A surface crowded with aspartates poses an awkward chemical problem: carboxylates are well solvated, and a binder that covers them must make up for the water it displaces. Here that surface spans helices and a loop of a GNAT domain acetyltransferase from Streptococcus, and the binder is a nanobody. All structures and outcomes below are a structural model's predictions, plausible but not checked by experiment.

Target sequence: MVTITFDKSQNRSVAHDMTTEIGECTFVAKGNVWTINHTFVDKAYGGQGIARQLVDKIADHARLEGIKLAATCPYVVNLFDKTSDFDDVLAD

Starting nanobody: QWQLVESGGGLVQAGGSLRLSCTASGFSISITSNGWYRQTAGNEREWVAFISRRGYIRYADSVKGRFTISRDNAKNTVYLQMNSLKPEDTAVYYCAAIPTTSRGLIRTVNMYWGQGTPVTVSS

The predicted pose of the binder on its target:
Amino acid sequence: MVTITFDKSQNRSVAHDMTTEIGECTFVAKGNVWTINHTFVDKAYGGQGIARQLVDKIADHARLEGIKLAATCPYVVNLFDKTSDFDDVLAD
Amino acid sequence: QWQLVESGGGLVQAGGSLRLSCTASGFSISITSNGWYRQTAGNEREWVAFISRRGYIRYADSVKGRFTISRDNAKNTVYLQMNSLKPEDTAVYYCAAIPTTSRGLIRTVNMYWGQGTPVTVSS
Repeated sequence: MVTITFDKSQNRSVAHDMTTEIGECTFVAKGNVWTINHTFVDKAYGGQGIARQLVDKIADHARLEGIKLAATCPYVVNLFDKTSDFDDVLAD
Repeated sequence: QWQLVESGGGLVQAGGSLRLSCTASGFSISITSNGWYRQTAGNEREWVAFISRRGYIRYADSVKGRFTISRDNAKNTVYLQMNSLKPEDTAVYYCAAIPTTSRGLIRTVNMYWGQGTPVTVSS
């Protein structure tokens, strides 16, 4: 079973299968903006929606902290561009 | 022009339920994403729940399993069903609307807010 956690000390969300790290989504924090710059999921776990869950976890924490999100990672840039699911936290 | 009016707040015993409503005027909620926030005295507004235009839903961990956000486009209204209420849920509750488009994000920081509806949960 894959679990998703938020690790503020490392500025990332992390996916685990039991104790094995299988993915991450990282950001750089500057002021009140987190810029998501990297999304990775182990190839063996592809097609299970884990990359989306990693972004969802970051967005929930951004909502809680009053932080806005930007992206340079191609996956997240495209995601933010084509859906309204993060509208409340997008940076301008 | 764009207005949101919250209602349904009040005094309730711990363990009770309330349903908050947020009715929009001057625009259709079908072109927005929506959220609920709450605020206690001396603190910043705290995110509670979010629903996107297409029905994607997220909750703060503190309310997950107890609160349900929903919307009725025909009534132009967003709801927050609050069950198993705790004294810690005492706050003024605000709804928010965030304008979007179907073909691209309006990259705007403008959130439209209601006036708030107070909720008090007594022990």

Numbering runs sequentially along each chain and follows no antibody scheme. Each round compares a mutation with the reference, the best design so far, beginning with the starting nanobody.

## Round 1: I98S

Problem: What happens when I98, in the binder's CDR3 loop, becomes serine?

Solution: I98S is predicted to impair binding severely. Isoleucine rests against target D87 and D88, whereas the serine variant cannot be placed reliably on the target. Serine is probably too small to preserve that packing.

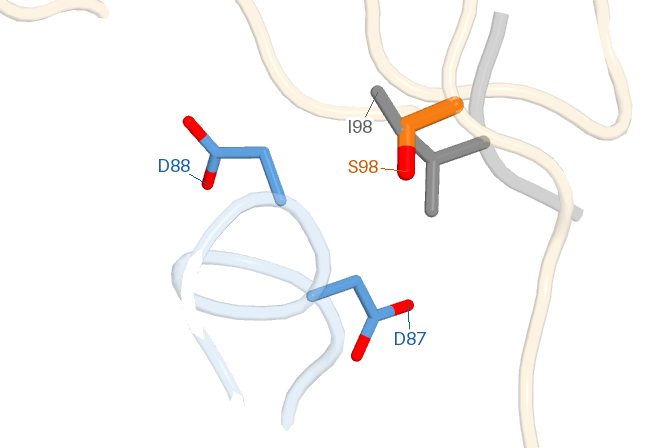
I98S near target D87 and D88, with the old side chain gray, the new one orange and target residues blue. These views use one predicted model apiece and draw its polar contacts as dashes; only those that persist from model to model count as bonds in the text.

## Round 2: S52H

Problem: How does histidine fare in place of the binder's S52, in CDR2?

Solution: S52H underperforms badly in silico. Serine sits against target D85 and hydrogen-bonds to it; with histidine, no dependable complex emerges. Histidine can also donate a hydrogen bond, but its ring may not fit where the small hydroxyl does.

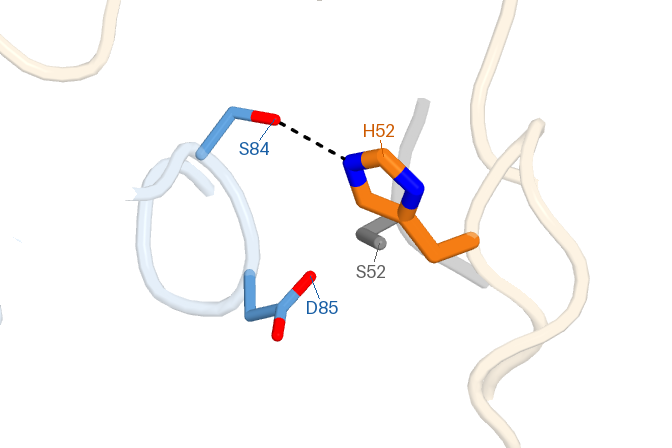
S52H with target S84 and D85.

## Round 3: F50R

Problem: What follows from replacing the binder's CDR2 residue F50 with arginine?

Solution: The predicted effect is strongly negative. Phenylalanine lies against target R63, D85 and D88, and the variant's position on the target is uncertain. The ring likely supplies a broad, flat surface that a flexible cation cannot replace, even with aspartates nearby.

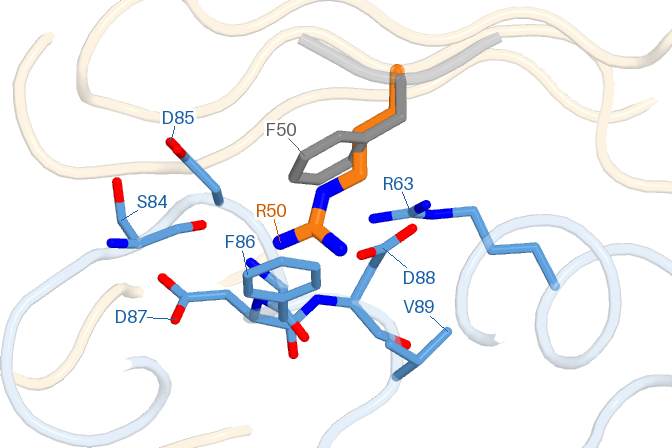
F50R laid onto the reference pose, with target R63 and S84 through V89.

## Round 4: T100R

Problem: How does the design respond to arginine in place of T100, in CDR3?

Solution: T100R is predicted to improve binding. Threonine simply rests against target S84 and D87. Arginine keeps both contacts, forms a salt bridge with D87 and hydrogen-bonds to the backbone of target F80 and T83. Its long side chain and charged tip seem suited to reaching a carboxylate and backbone carbonyls together. T100R joins the reference.

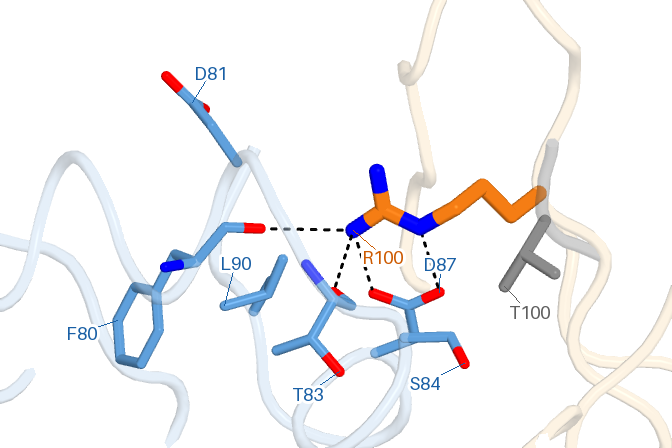
T100R among target F80, D81, T83, S84, D87 and L90.

## Round 5: R100M

Problem: What if the binder's new R100 becomes methionine?

Solution: R100M is predicted to be harmful. The salt bridge to target D87 and the backbone hydrogen bonds disappear, and methionine finds no lasting contact. Length without charge or hydrogen-bond donors appears insufficient, and arginine stays.

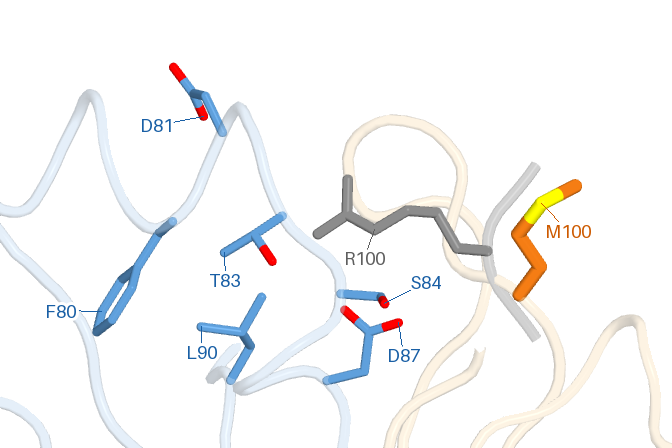
R100M among target F80, D81, T83, S84, D87 and L90.

## Round 6: M111W

Problem: What does tryptophan do in place of the binder's M111, in CDR3?

Solution: M111W is predicted to be tolerated, without a clear gain. Methionine only grazes target K68 and D88. Tryptophan settles against D88, but the binder's I98 loses its own contact with that residue, so the changes may cancel. The reference keeps methionine.

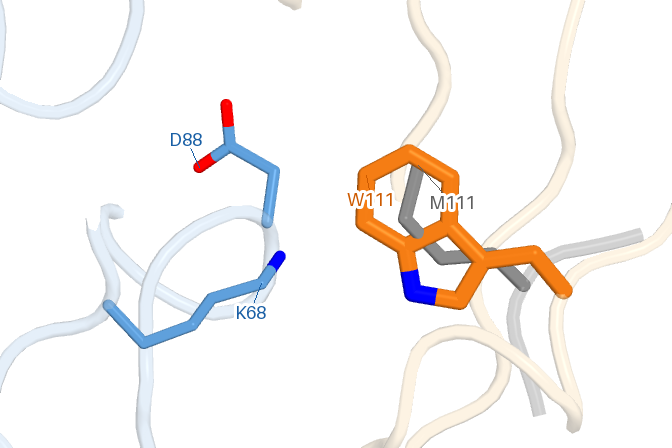
M111W beside target K68 and D88.

## Round 7: R53Y

Problem: How does tyrosine compare with arginine at binder position 53, in CDR2?

Solution: R53Y underperforms the reference in silico. The backbone of R53 hydrogen-bonds to target S84, while tyrosine leans against S84 instead. The binder's R100 also loses its contact with S84 and its hydrogen bonds to target F80 and T83, suggesting that the ring disturbs a neighboring network.

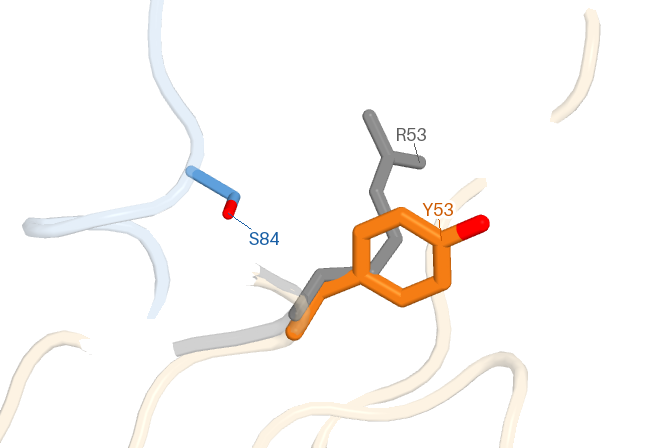
R53Y beside target S84.

## Round 8: Y56Q

Problem: What is the effect of turning the binder's CDR2 residue Y56 into glutamine?

Solution: The predicted effect is neutral. Tyrosine hydrogen-bonds to target D56 and lies against D56 and D85. Glutamine keeps the D85 contact and hydrogen-bonds to target R52 instead. One polar interaction apparently substitutes for another, and Y56 is retained.

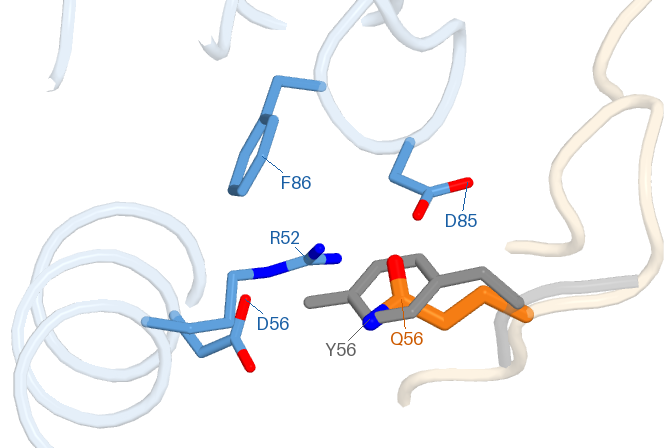
Y56Q with target R52, D56, D85 and F86.

## Round 9: S52I

Problem: What happens with isoleucine in place of the binder's S52?

Solution: S52I is predicted to be highly damaging. It removes the hydroxyl that bonds to target D85, and the variant has no well-defined placement. Together with the histidine result, this suggests a tight space suited to a small hydrogen-bond donor.

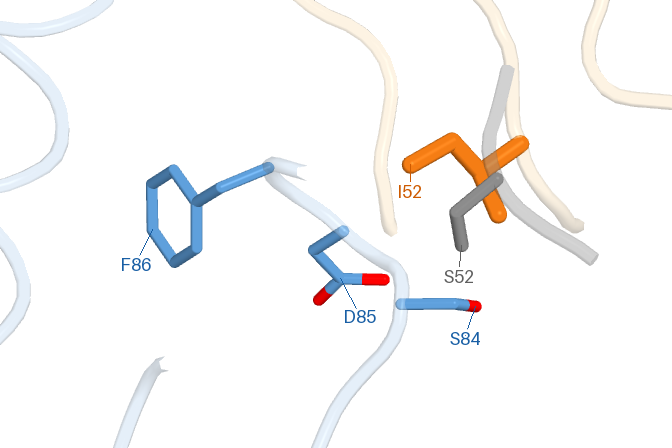
S52I with target S84, D85 and F86.

## Round 10: I98T

Problem: How does threonine fare at the binder's CDR3 position 98?

Solution: I98T is predicted to be harmless, performing about as well as the reference. Like isoleucine, threonine rests against target D87 and D88. Both branch at the beta carbon and serine does not, so shape may matter more here than hydrophobicity. Isoleucine remains in the reference.

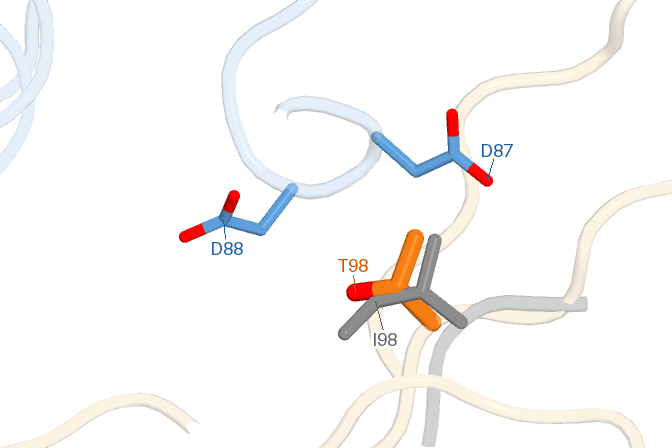
I98T near target D87 and D88.

## Round 11: R54G

Problem: What comes of reducing the binder's R54, in CDR2, to glycine?

Solution: R54G outperforms the reference in silico. Either residue makes only glancing contact with target S84, so the contacts do not explain the gain. Glycine might let the loop turn more comfortably, though that is conjecture. R54G is carried forward alongside T100R.

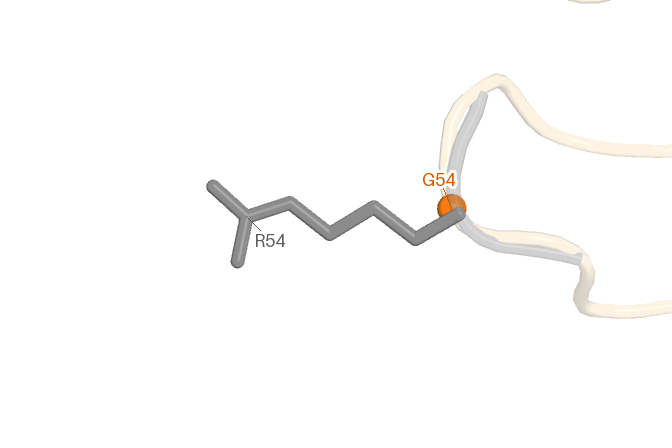
R54G, with no target residue close enough to be drawn.

## Round 12: R100S

Problem: With G54 in place, what does serine do instead of the binder's R100?

Solution: R100S is predicted to impair binding. In this reference, arginine bonds to the backbone of target F80, D81 and T83 and pairs with D87. Serine merely brushes S84 and D87, presumably lacking the reach and charge. Elsewhere, binder Y56 gains contact with target R52, but binder R53 loses its backbone hydrogen bond to target S84.

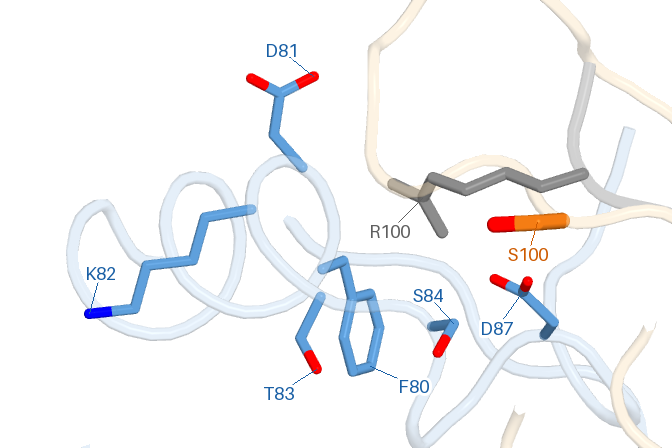
R100S with target F80 through S84 and D87.

## Round 13: T108V

Problem: What changes when the binder's CDR3 residue T108 becomes valine?

Solution: The variant performs on a par with the reference in silico. Threonine scarcely reaches target D92, and the similarly shaped valine has no persistent contact. The hydroxyl seems to contribute little, and the mutation is not kept.

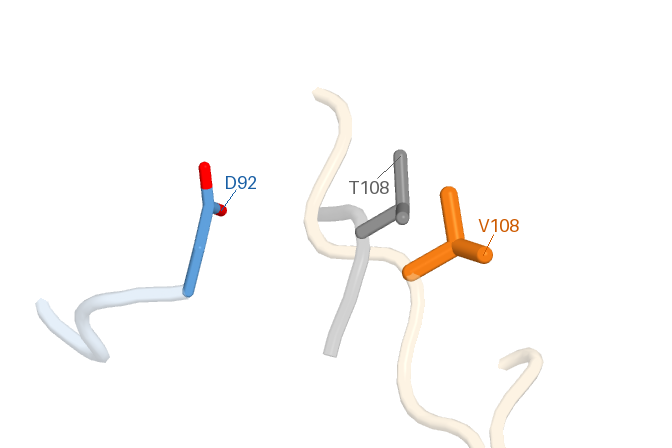
T108V near target D92.

## Round 14: F50N

Problem: How does asparagine compare with the binder's F50, in CDR2?

Solution: F50N underperforms by a wide margin in silico. Asparagine hardly reaches target R63, D85 and D88, which the ring covered, and binder R53 loses its backbone bond to target S84. New contacts from binder Y56 to target R52 and binder R58 to target D56 apparently cannot compensate.

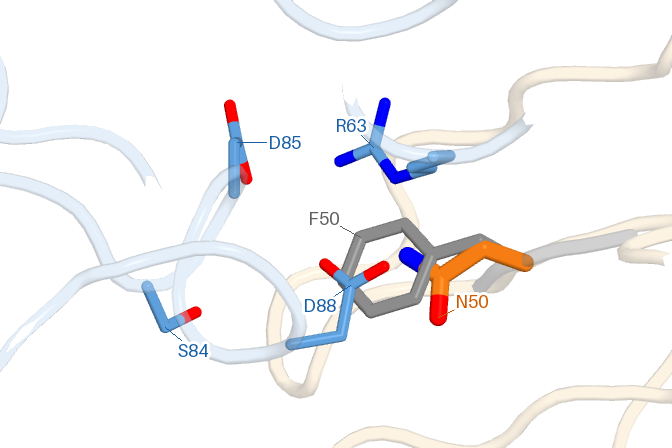
F50N with target R63, S84, D85 and D88.

## Round 15: F50K

Problem: What does lysine do at the same binder position?

Solution: F50K is predicted to be very harmful. Without the ring against target R63, D85 and D88, the model finds no convincing arrangement of the complex. Arginine, asparagine and lysine differ in length and charge, so the likeliest common cause is loss of the aromatic surface.

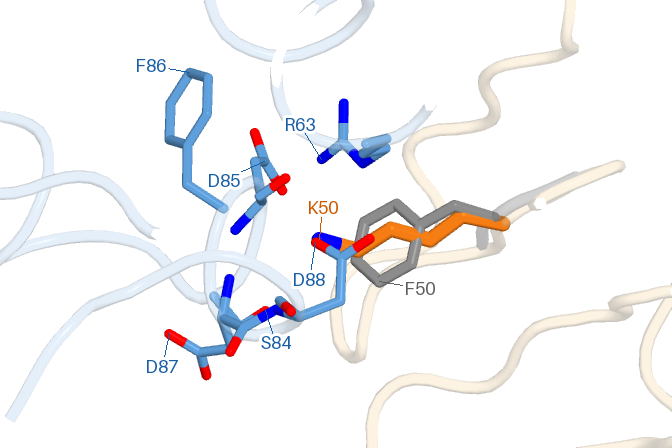
F50K laid onto the reference pose, with target R63 and S84 through D88.

## Round 16: T101S

Problem: What results from swapping the binder's T101, in CDR3, for serine?

Solution: T101S is predicted to make little difference. Neither residue holds a contact with the target, so the missing methyl group probably has no role at the interface. The reference is unchanged.

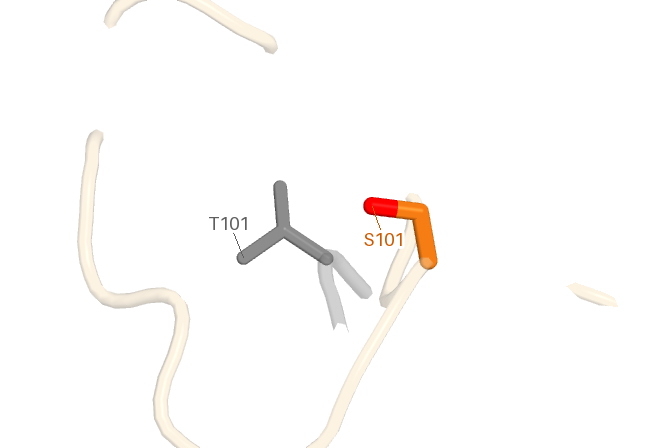
T101S, with no target residue near enough to show.

## Round 17: P99D

Problem: How does aspartate fare in place of the binder's P99, in CDR3?

Solution: P99D is predicted to be advantageous. Neither residue contacts the target steadily, but binder R53 now rests against target S84, and binder V109 gains a backbone hydrogen bond to target D92. The benefit therefore looks indirect: removing proline's backbone constraint may let CDR3 settle differently. P99D enters the reference.

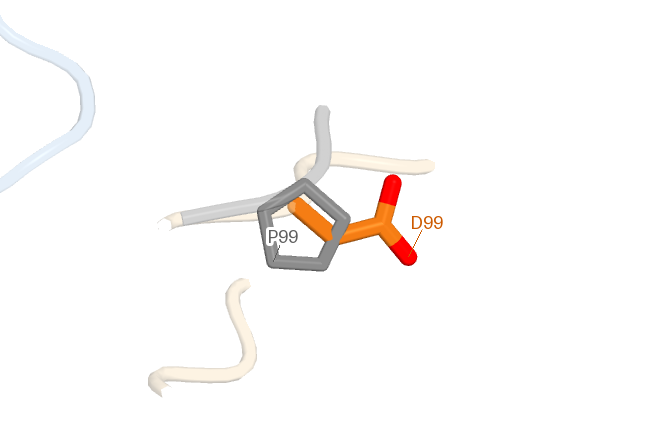
P99D, with no target residue close enough to appear.

## The design and its target

The best design overall carries R54G, P99D and T100R. It far outperforms the starting nanobody in silico, and its interface is predicted with confidence.

Final nanobody: QWQLVESGGGLVQAGGSLRLSCTASGFSISITSNGWYRQTAGNEREWVAFISRGGYIRYADSVKGRFTISRDNAKNTVYLQMNSLKPEDTAVYYCAAIDRTSRGLIRTVNMYWGQGTPVTVSS

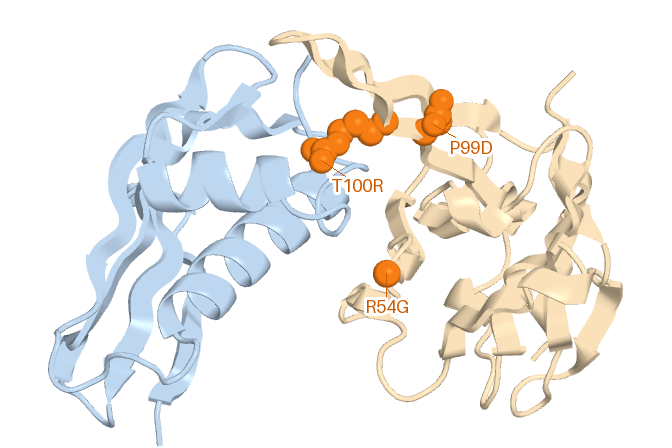
The whole final complex, with the target pale blue, the binder pale orange and the side chains that differ from the start as orange spheres.

In the binder's CDR2, the predictions favor an aromatic F50 against target R63, D85 and D88, and a small S52 that hydrogen-bonds to D85. In CDR3, they favor a beta-branched residue at 98 against target D87 and D88, and arginine at 100 to engage both D87 and the nearby backbone. They also prefer G54 and D99, probably for effects on loop shape.

Around this center, binder W47 covers target D60, R63 and L64, while binder R58 and R107 form salt bridges with target D60 and D81, respectively; these positions were not varied. Binder position 56 accepts tyrosine or glutamine, and 101, 108 and 111 tolerate the mutations tried.

The predictions argue against charged or small polar residues at 50, bulk at 52, tyrosine at 53, serine at 98 and giving up arginine at 100. Acidic as the site is, they favor added positive charge where it can reach suitable partners without sacrificing close packing.